A glutamate lies on a strand in the middle of the site considered here, with a helical phenylalanine to one side and a pair of arginines to the other. The target is the phenylacetic acid degradation protein PaaI from a Deltaproteobacteria bacterium, and the binder is a nanobody.

Target sequence: MMPPSQDHEWIKELFFRAAFVRDMGIELTCVGEDYVETALDITGRMTQQDGFVHAGVLATLADHTGGGAGWTACRRDQTVLSVEFKISMLRPAMGPRLRCRAEVIRAGKSVIFTEATVLGGDGREVARLTQTLAVVPIGIGNR

Starting nanobody: DVQLQASGGGSVQAGGSLRLSCVASQNISSFASLGWYRQVPGSQRERVALIQFKYTLYAGSVEGRFTISRDNAKNSIYLQMNNLKPEDSAVYYCRALDGDEYWGQGTQVTVSS

Here is the predicted structure of the unmutated complex.
Amino acid sequence: MMPPSQDHEWIKELFFRAAFVRDMGIELTCVGEDYVETALDITGRMTQQDGFVHAGVLATLADHTGGGAGWTACRRDQTVLSVEFKISMLRPAMGPRLRCRAEVIRAGKSVIFTEATVLGGDGREVARLTQTLAVVPIGIGNR
Amino acid sequence: DVQLQASGGGSVQAGGSLRLSCVASQNISSFASLGWYRQVPGSQRERVALIQFKYTLYAGSVEGRFTISRDNAKNSIYLQMNNLKPEDSAVYYCRALDGDEYWGQGTQVTVSS
């Protein structure tokens, strides 16, 4: 079921404002009430020395997906900045396509906690990220 | 369930142009991602071009030569391929992302030297 585009256009704008995310090819597959889902087609430039998906790729995907989930708990005049995250690499990750889902665990006035799960090409969980996001006025995060 | 019908492939000499079309069985205006992929036998399918929101992304090998576009009124996605090279020869697949992935059946592009 497709989400209404009008309800989440501003989140799409913020999500795709990051050139790094666009250049990597991260896809925003769903924006829900308190969660975001993404996917990424793996290319050869994304693998580490043993042929598995590089941990940095997993971290980028999960971190940005978590930020996306964070925006679902913000007012439209706010954004989020990563304060910290911890990622656990649970299994070697393989393509051809990764999927990620991040959910808001708790949203306070100044801080939002999220959790993201990354699935590998075989559908198994390959990484899990927990994240603390600071809520700031929009514009400060852009500049 | 979304069905995609790709067409427009064919044979062309190097330097030539082709325009691929992909018609969806339902409205595409709110799809999360629309794109074209290609595959040569024995290789993984590779992304050629995407439209997401108001942005496009191209594989480095086709940037400046290929243009992805959409026509929501016709439920169609296009790939304009200019200055074609033999290494562009492949089966081209359109893909639509609407919660789930939907793929066209492919259309062959063959570029001769």
């Amino acid at each position: 079921m497709m989400p209404p585009s009008q309800d989440h256009e501003w989140i799409k704008e913020l999500f795709f404002r990051a050139a790094f995310v666009r250049d990597m090819g991260i896809e925003l597959t769903c924006v829900g009430e308190d969660y975001v889902e993404t996917a990424l087609d793996i290319t050869g430039r994304m693998t580490q020395q043993d042929g598995f998906v590089h941990a940095g790729v997993l971290a980028t995907l999960a971190d940005h997906t978590g930020g996306g989930a964070g925006w679902t708990a913000c007012r439209r005049d706010q954004t989020v900045l990563s304060v910290e995250f911890k990622i656990s690499m649970l299994r070697p990750a393989m393509g051809p396509r990764l999927r990620c889902r991040a959910e808001v665990i708790r949203a306070g006035k100044s801080v939002i906690f999220t959790e993201a799960t990354v699935l590998g090409g075989d559908g198994r969980e390959v990484a899990r990220l927990t994240q603390t996001l600071a809520v700031v006025p929009i514009g400060i995060g852009n500049r | 369930d979304v069905q995609l019908q790709a067409s427009g492939g064919g044979s062309v000499q190097a330097g030539g142009s082709l325009r691929l079309s992909c018609v969806a069985s339902q409205n595409i205006s709110s799809f999360a991602s629309l794109g074209w992929y290609r595959q040569v036998p024995g290789s993984q399918r590779e992304r050629v071009a995407l439209i997401q929101f108001k942005y496009t992304l191209y594989a480095g090998s086709v940037e400046g030569r290929f243009t992805i576009s959409r026509d929501n009124a016709k439920n169609s996605i296009y790939l304009q391929m200019n200055n074609l090279k033999p290494e562009d020869s492949a089966v081209y697949y359109c893909r639509a992302l609407d919660g789930d992935e939907y793929w066209g059946q492919g259309t062959q592009v063959t570029v001769s030297s």

Every structure and binding outcome is a prediction from a modelled interface, not a measurement. Numbering is sequential along each chain rather than by an antibody scheme.

At the start, the target's Glu27 is surrounded by the binder's Ser33, Leu50, Gln52, Arg95 and Leu97, while the CDR2 loop rests against the target's Phe16. Each round mutates the incumbent, the best design so far.

## Round 1: position 95

The arginine 95 to lysine variant is predicted to bind about as well as the incumbent, which stays. In CDR3, either residue forms a salt bridge with the target's Glu27 and sits near its like-charged Arg97, suggesting that positive charge matters more here than the group that carries it.

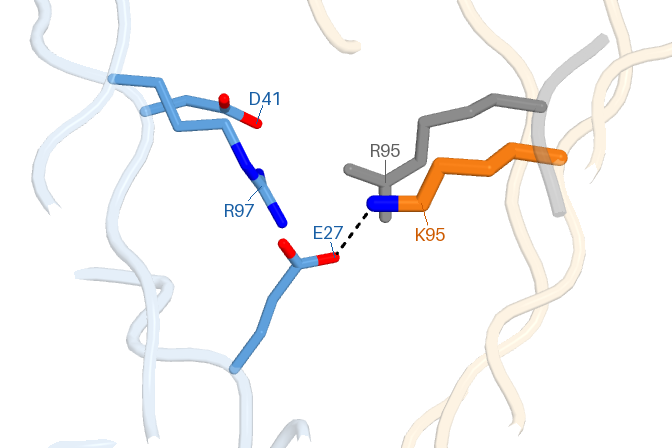
Arginine 95 to lysine, with the old side chain in gray, the new one in orange, and the target's Glu27, Asp41 and Arg97 in blue. Here and below, any dashes link polar atoms that lie close in one sampled model; the discussion ignores those that don't recur across predictions.

## Round 2: positions 53, 57 and 95

After phenylalanine 53 to leucine, leucine 57 to isoleucine and arginine 95 to isoleucine, modelled binding moves sharply downward. In the incumbent's CDR2, Phe53 lies against the target's Lys12, Glu13 and Phe16, and Leu57 grazes its Arg22, Asp23 and Gly25. The variant cannot be placed reliably. Losing the salt bridge from position 95 is a plausible cause, but no mutation is isolated.

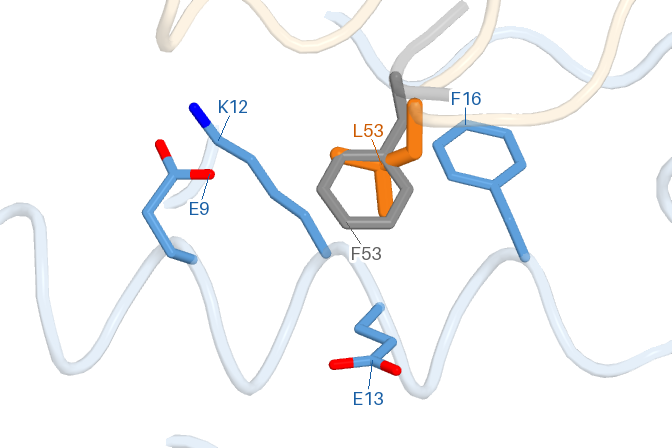
Phenylalanine 53 to leucine, beside the target's Lys12, Glu13 and Phe16.

## Round 3: position 50

The binder carrying leucine 50 to lysine is predicted to underperform the incumbent by a wide margin. This CDR2 leucine rests against the target's Glu27, and the variant has no dependable pose. Although lysine complements glutamate in charge, burying it in a packing position probably costs more than the pairing returns.

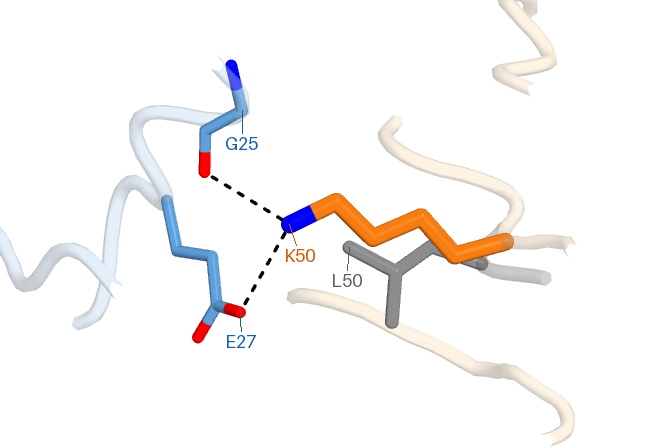
Leucine 50 to lysine, near the target's Gly25 and Glu27.

## Round 4: positions 33 and 54

For serine 33 to lysine with lysine 54 to asparagine, the predicted outcome is a large loss of affinity. The binder's Ser33, in CDR1, hydrogen-bonds to the target's Glu27, and its Lys54, in CDR2, pairs with the target's Glu13. Lysine may be too long for the serine's space, and asparagine cannot form a salt bridge, but the variant's placement is too uncertain to confirm either explanation.

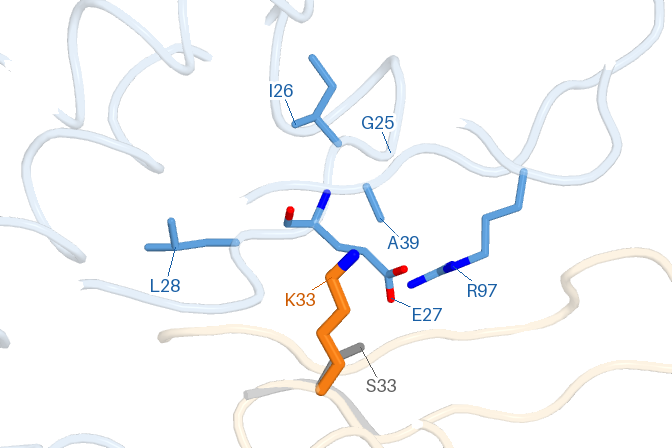
Serine 33 to lysine, overlaid on the incumbent's pose near the target's Ile26, Glu27 and Leu28.

## Round 5: positions 30 and 57

Together, serine 30 to asparagine and leucine 57 to tyrosine render the binder far less potent in the model. Its Ser30, in CDR1, has no consistent target contact, and its Leu57 only a glancing one. No trustworthy complex emerges, and these sparse contacts do not explain the loss.

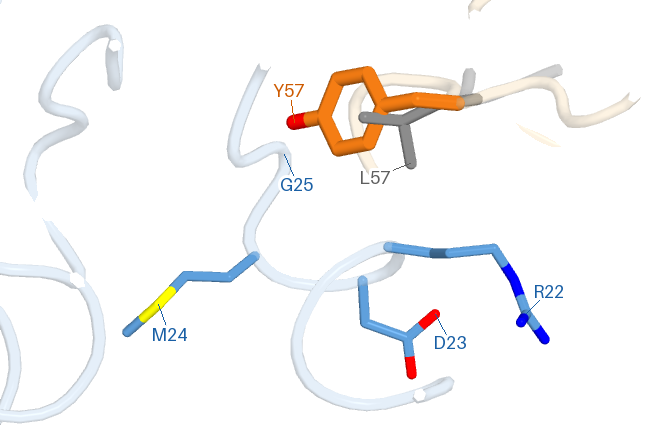
Leucine 57 to tyrosine, beside the target's Arg22, Asp23, Met24 and Gly25.

## Round 6: position 57

The leucine 57 to lysine variant is predicted to be a much weaker binder than the incumbent. Lysine could in principle pair with the target's Asp23, which the leucine skims, yet the model settles on no reliable arrangement. The cause is unclear.

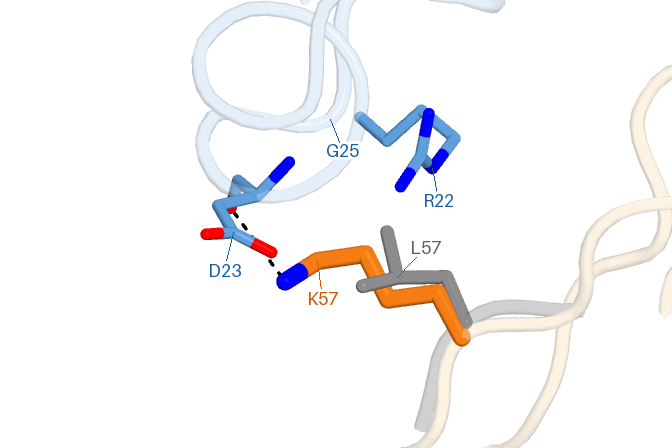
Leucine 57 to lysine, near the target's Arg22, Asp23 and Gly25.

## Round 7: position 98

Per the model, binding moves upward after aspartate 98 to tyrosine, and this variant becomes the incumbent. The CDR3 aspartate has no stable partner, whereas tyrosine lies against the target's Pro3. Aromatic rings pack well against proline, so the added nonpolar contact may account for the gain.

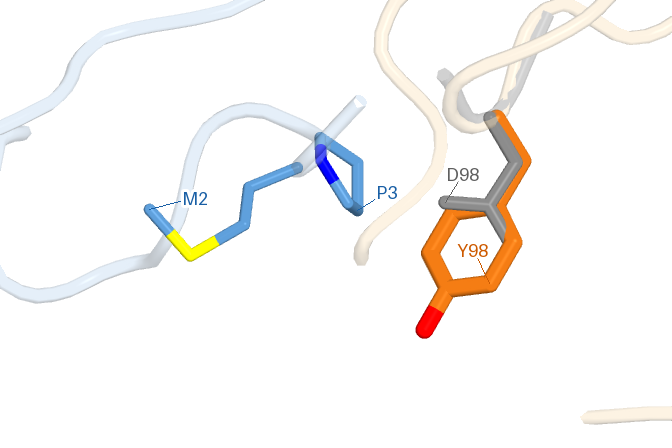
Aspartate 98 to tyrosine, with the target's Met2 and Pro3.

## Round 8: positions 32, 57 and 99

The binder carrying alanine 32 to phenylalanine, leucine 57 to lysine and glycine 99 to arginine roughly matches the incumbent in predicted binding and is not retained. Where alanine hardly reaches the target, the phenylalanine in CDR1 covers the target's Lys12 and Leu28 through Val31. The arginine in CDR3 gains a main-chain hydrogen bond with the target's Thr29 and contact with its Cys30, while the lysine loosens contact with its Asp23.

The pose also shifts, breaking hydrogen bonds from the binder's Ser33 and Tyr37 to the target's Glu27 and Asp41, respectively. Gains and losses may cancel, and the cost of lysine at position 57 appears to depend on context.

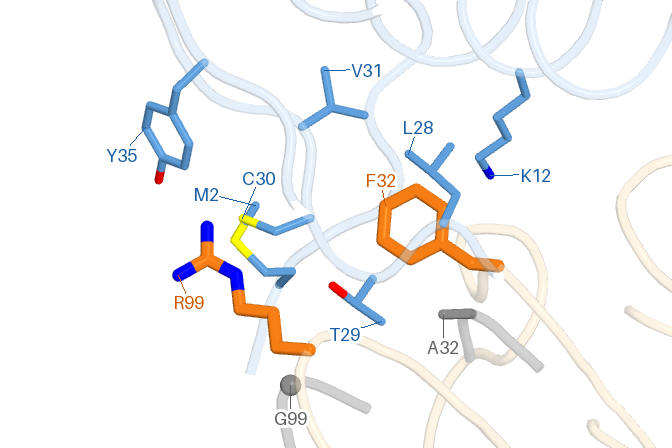
Alanine 32 to phenylalanine and glycine 99 to arginine, with the target's Lys12 and Leu28 through Val31.

## Round 9: position 55

For tyrosine 55 to methionine, the prediction is a loss of affinity. The CDR2 tyrosine touches both Phe16 and Arg22 of the target, but methionine keeps only the arginine, and the binder's Leu97 also parts from the target's Thr29. A broad ring seems better able to span both partners than a flexible chain.

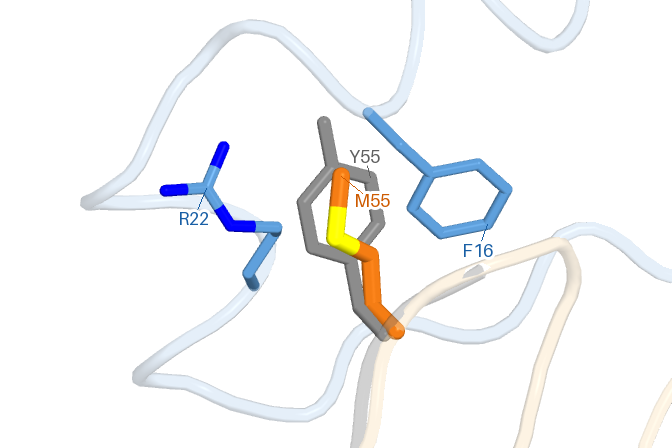
Tyrosine 55 to methionine, beside the target's Phe16 and Arg22.

## Round 10: position 50

Leucine 50 to phenylalanine is expected to render the binder less potent. The ring reaches the target's Gly25 as well as Glu27, but the nanobody shifts. Its framework Arg47 gains a salt bridge to the target's Glu27, while its Glu101 stops packing against the target's Arg97. Together with the lysine result, this suggests a space suited to leucine's size and nonpolar character.

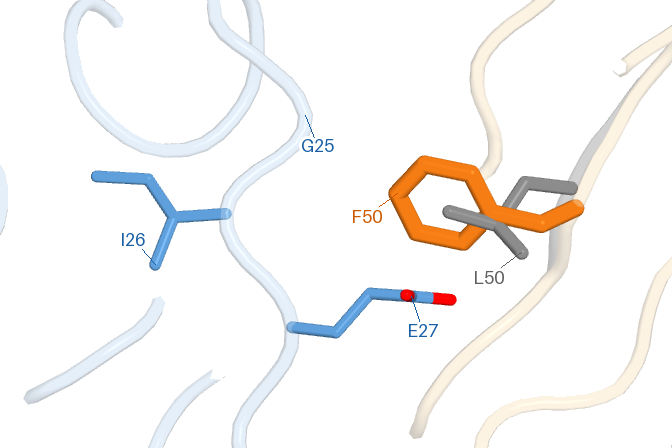
Leucine 50 to phenylalanine, with the target's Gly25, Ile26 and Glu27.

## Round 11: positions 32, 33 and 55

The variant combining alanine 32 to serine, serine 33 to lysine and tyrosine 55 to phenylalanine is computed to be a far weaker binder than the incumbent. Its contacts cannot be read with confidence. As in round 4, lysine replaces a serine bonded to the target's Glu27, which casts suspicion on that mutation without isolating it.

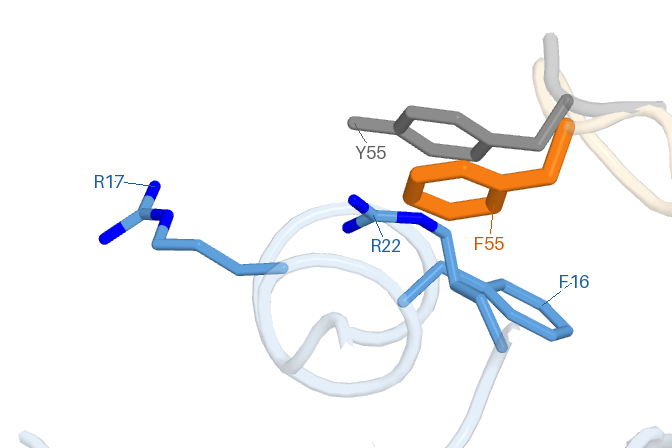
Tyrosine 55 to phenylalanine, overlaid on the incumbent's pose beside the target's Phe16, Arg17 and Arg22.

## Round 12: positions 32, 53 and 97

After alanine 32 to leucine, phenylalanine 53 to leucine and leucine 97 to aspartate, modelled binding rises, and all three mutations are carried forward. The binder's Leu32 now lies against the target's Lys12 and Leu28 through Cys30. In CDR3, Asp97 keeps contact with the target's Thr29 and adds salt bridges to its Arg97 and Arg99, which may outweigh repulsion from its Glu27.

The binder's Leu53 and Lys54 both lose the target's Glu13, but the binder's Arg47 pairs with the target's Glu27 and its Gly99 gains a main-chain bond to the target's Thr29. No single mutation can take the credit.

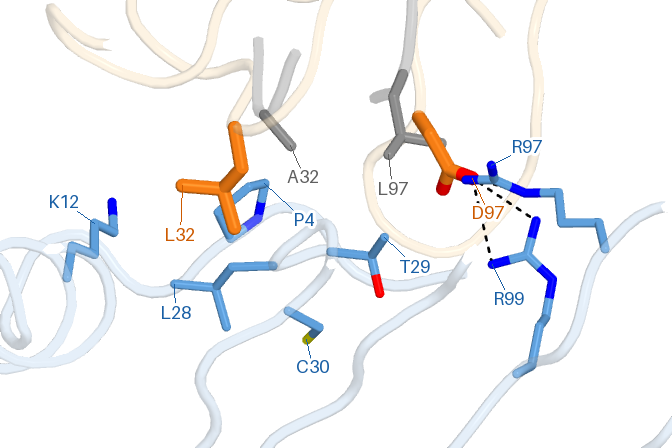
Leucine 97 to aspartate and alanine 32 to leucine, with the target's Lys12, Leu28, Thr29, Arg97 and Arg99.

## Round 13: positions 97 and 99

The binder carrying aspartate 97 to glutamate and glycine 99 to histidine is predicted to outperform the incumbent, and replaces it. Glutamate keeps both salt bridges, and histidine keeps the main-chain bond while adding contact with the target's Cys30. The binder's Tyr98 gains packing against the target's Lys12 and Thr29, although its Glu101 loses the target's Arg97. A closer fit of CDR3 along the strand is a likely explanation, to which either mutation could contribute.

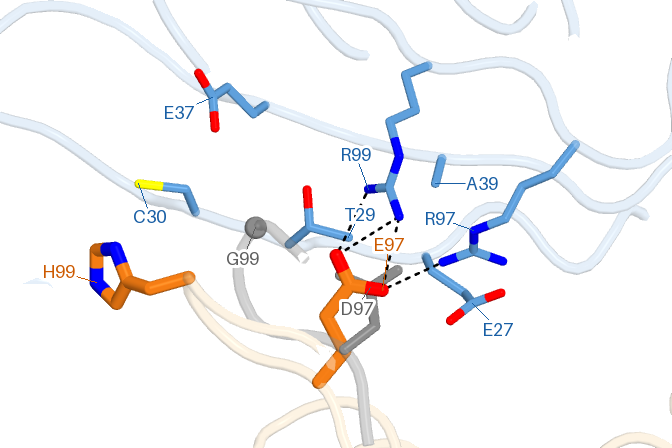
Aspartate 97 to glutamate and glycine 99 to histidine, with the target's Glu27, Thr29, Cys30, Arg97 and Arg99.

## Round 14: positions 57, 95 and 98

For leucine 57 to tyrosine, arginine 95 to tryptophan and tyrosine 98 to serine, the predicted outcome is a steep loss of affinity. The new tyrosine extends contact from the target's Asp23 to its Met24 and Gly25, but tryptophan meets its Glu27 without a salt bridge. Serine merely brushes the target's Thr29, giving up the old ring's packing and a hydrogen bond to the target's Val31 backbone. The binder's Ser33 and His99 lose their hydrogen bonds too, so several causes are possible.

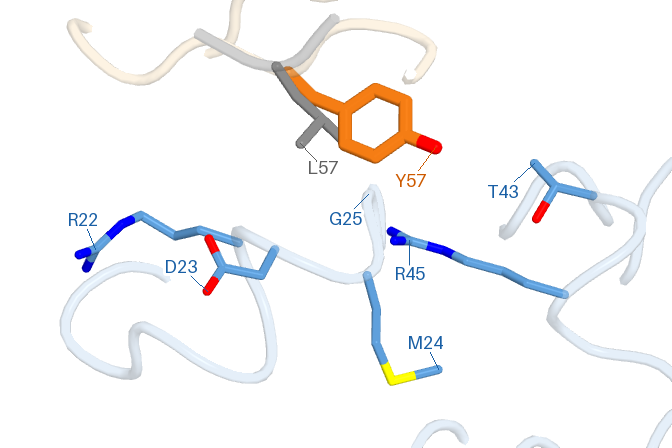
Leucine 57 to tyrosine, with the target's Arg22 through Gly25, Thr43 and Arg45.

## Round 15: positions 97 and 98

Glutamate 97 to leucine and tyrosine 98 to alanine render the binder much less potent in the model. Leucine touches the target's Glu27 and Thr29 but cannot pair with its two arginines, and alanine scarcely reaches the surface. A new hydrogen bond from the binder's His99 to the target's Glu37 apparently falls well short of compensating.

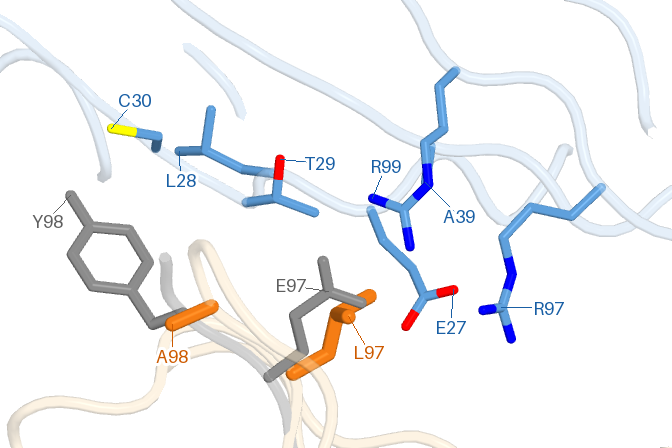
Glutamate 97 to leucine and tyrosine 98 to alanine, with the target's Glu27 through Cys30, Arg97 and Arg99.

## Round 16: position 98

The tyrosine 98 to threonine variant is predicted to be a weaker binder than the incumbent. Tyrosine lies across the target's Lys12, Thr29 and Cys30 and bonds to its Val31 backbone, whereas threonine retains only a faint touch on Thr29. This single mutation isolates the tyrosine's value and suggests that its removal contributes to the two preceding losses.

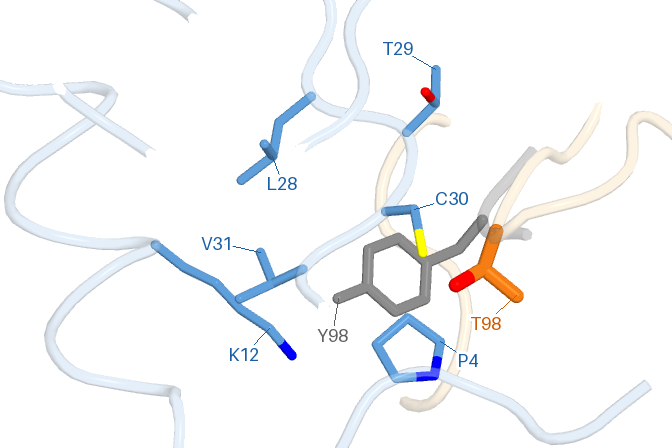
Tyrosine 98 to threonine, beside the target's Lys12, Thr29, Cys30 and Val31.

## Round 17: position 52

After glutamine 52 to arginine, computed binding falls sharply. The CDR2 glutamine sits against the target's Phe16 and Glu27 and hydrogen-bonds to the backbone of its Ile26 and Leu28. The variant yields no credible pose. Arginine is longer and lacks the amide's ability to both donate and accept hydrogen bonds, so it probably cannot reproduce this fit.

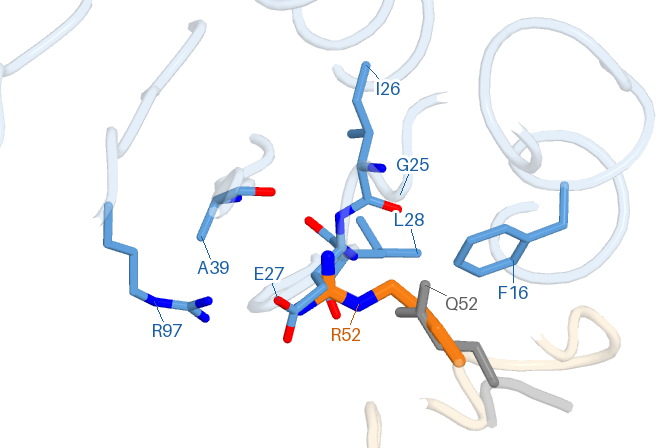
Glutamine 52 to arginine, overlaid on the incumbent's pose near the target's Phe16, Ile26, Glu27 and Leu28.

## What the predictions favor

The best design is that of round 13, with a confidently modelled interface and far better predicted binding than the start. Its net mutations are alanine 32 to leucine, phenylalanine 53 to leucine, leucine 97 to glutamate, aspartate 98 to tyrosine and glycine 99 to histidine.

Final nanobody: DVQLQASGGGSVQAGGSLRLSCVASQNISSFLSLGWYRQVPGSQRERVALIQLKYTLYAGSVEGRFTISRDNAKNSIYLQMNNLKPEDSAVYYCRAEYHDEYWGQGTQVTVSS

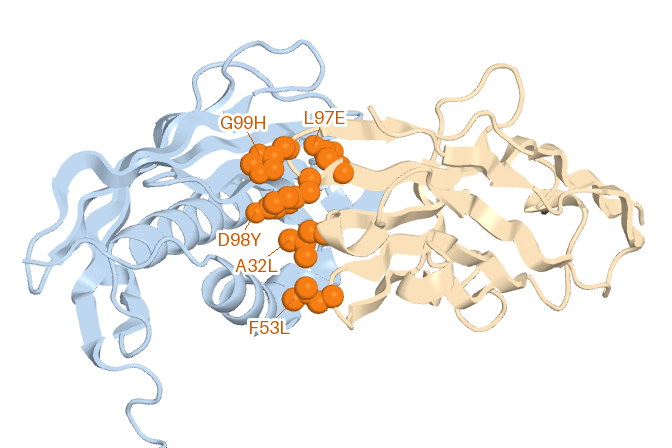
The final complex, with the target in pale blue, the binder in pale orange and the side chains that differ from the start as orange spheres.

Around the target's Glu27, the predictions favor a binder with a small hydrogen-bonding residue at 33, leucine at 50, glutamine at 52 and a positive charge at 95. Framework Tyr37 and Arg47 engage the target's Asp41 nearby. The target's Phe16 is well served by tyrosine at binder position 55 and leucines at 32 and 53. In CDR3, the favored combination is an acid at 97 facing the target's two arginines, tyrosine at 98 lying along the strand, and histidine at 99 with its main chain bonded to the target's Thr29. The preferences at 32, 33, 53, 97 and 99 rest only on combined mutations.

The predictions disfavor long cationic side chains at binder positions 50 and 52, and probably 33, despite the neighboring glutamate. They also disfavor phenylalanine at 50, methionine at 55 and small residues at 98, and offer no support for replacing the leucine at 57. Opposite charge appears to help at this site only where the side chain also fits.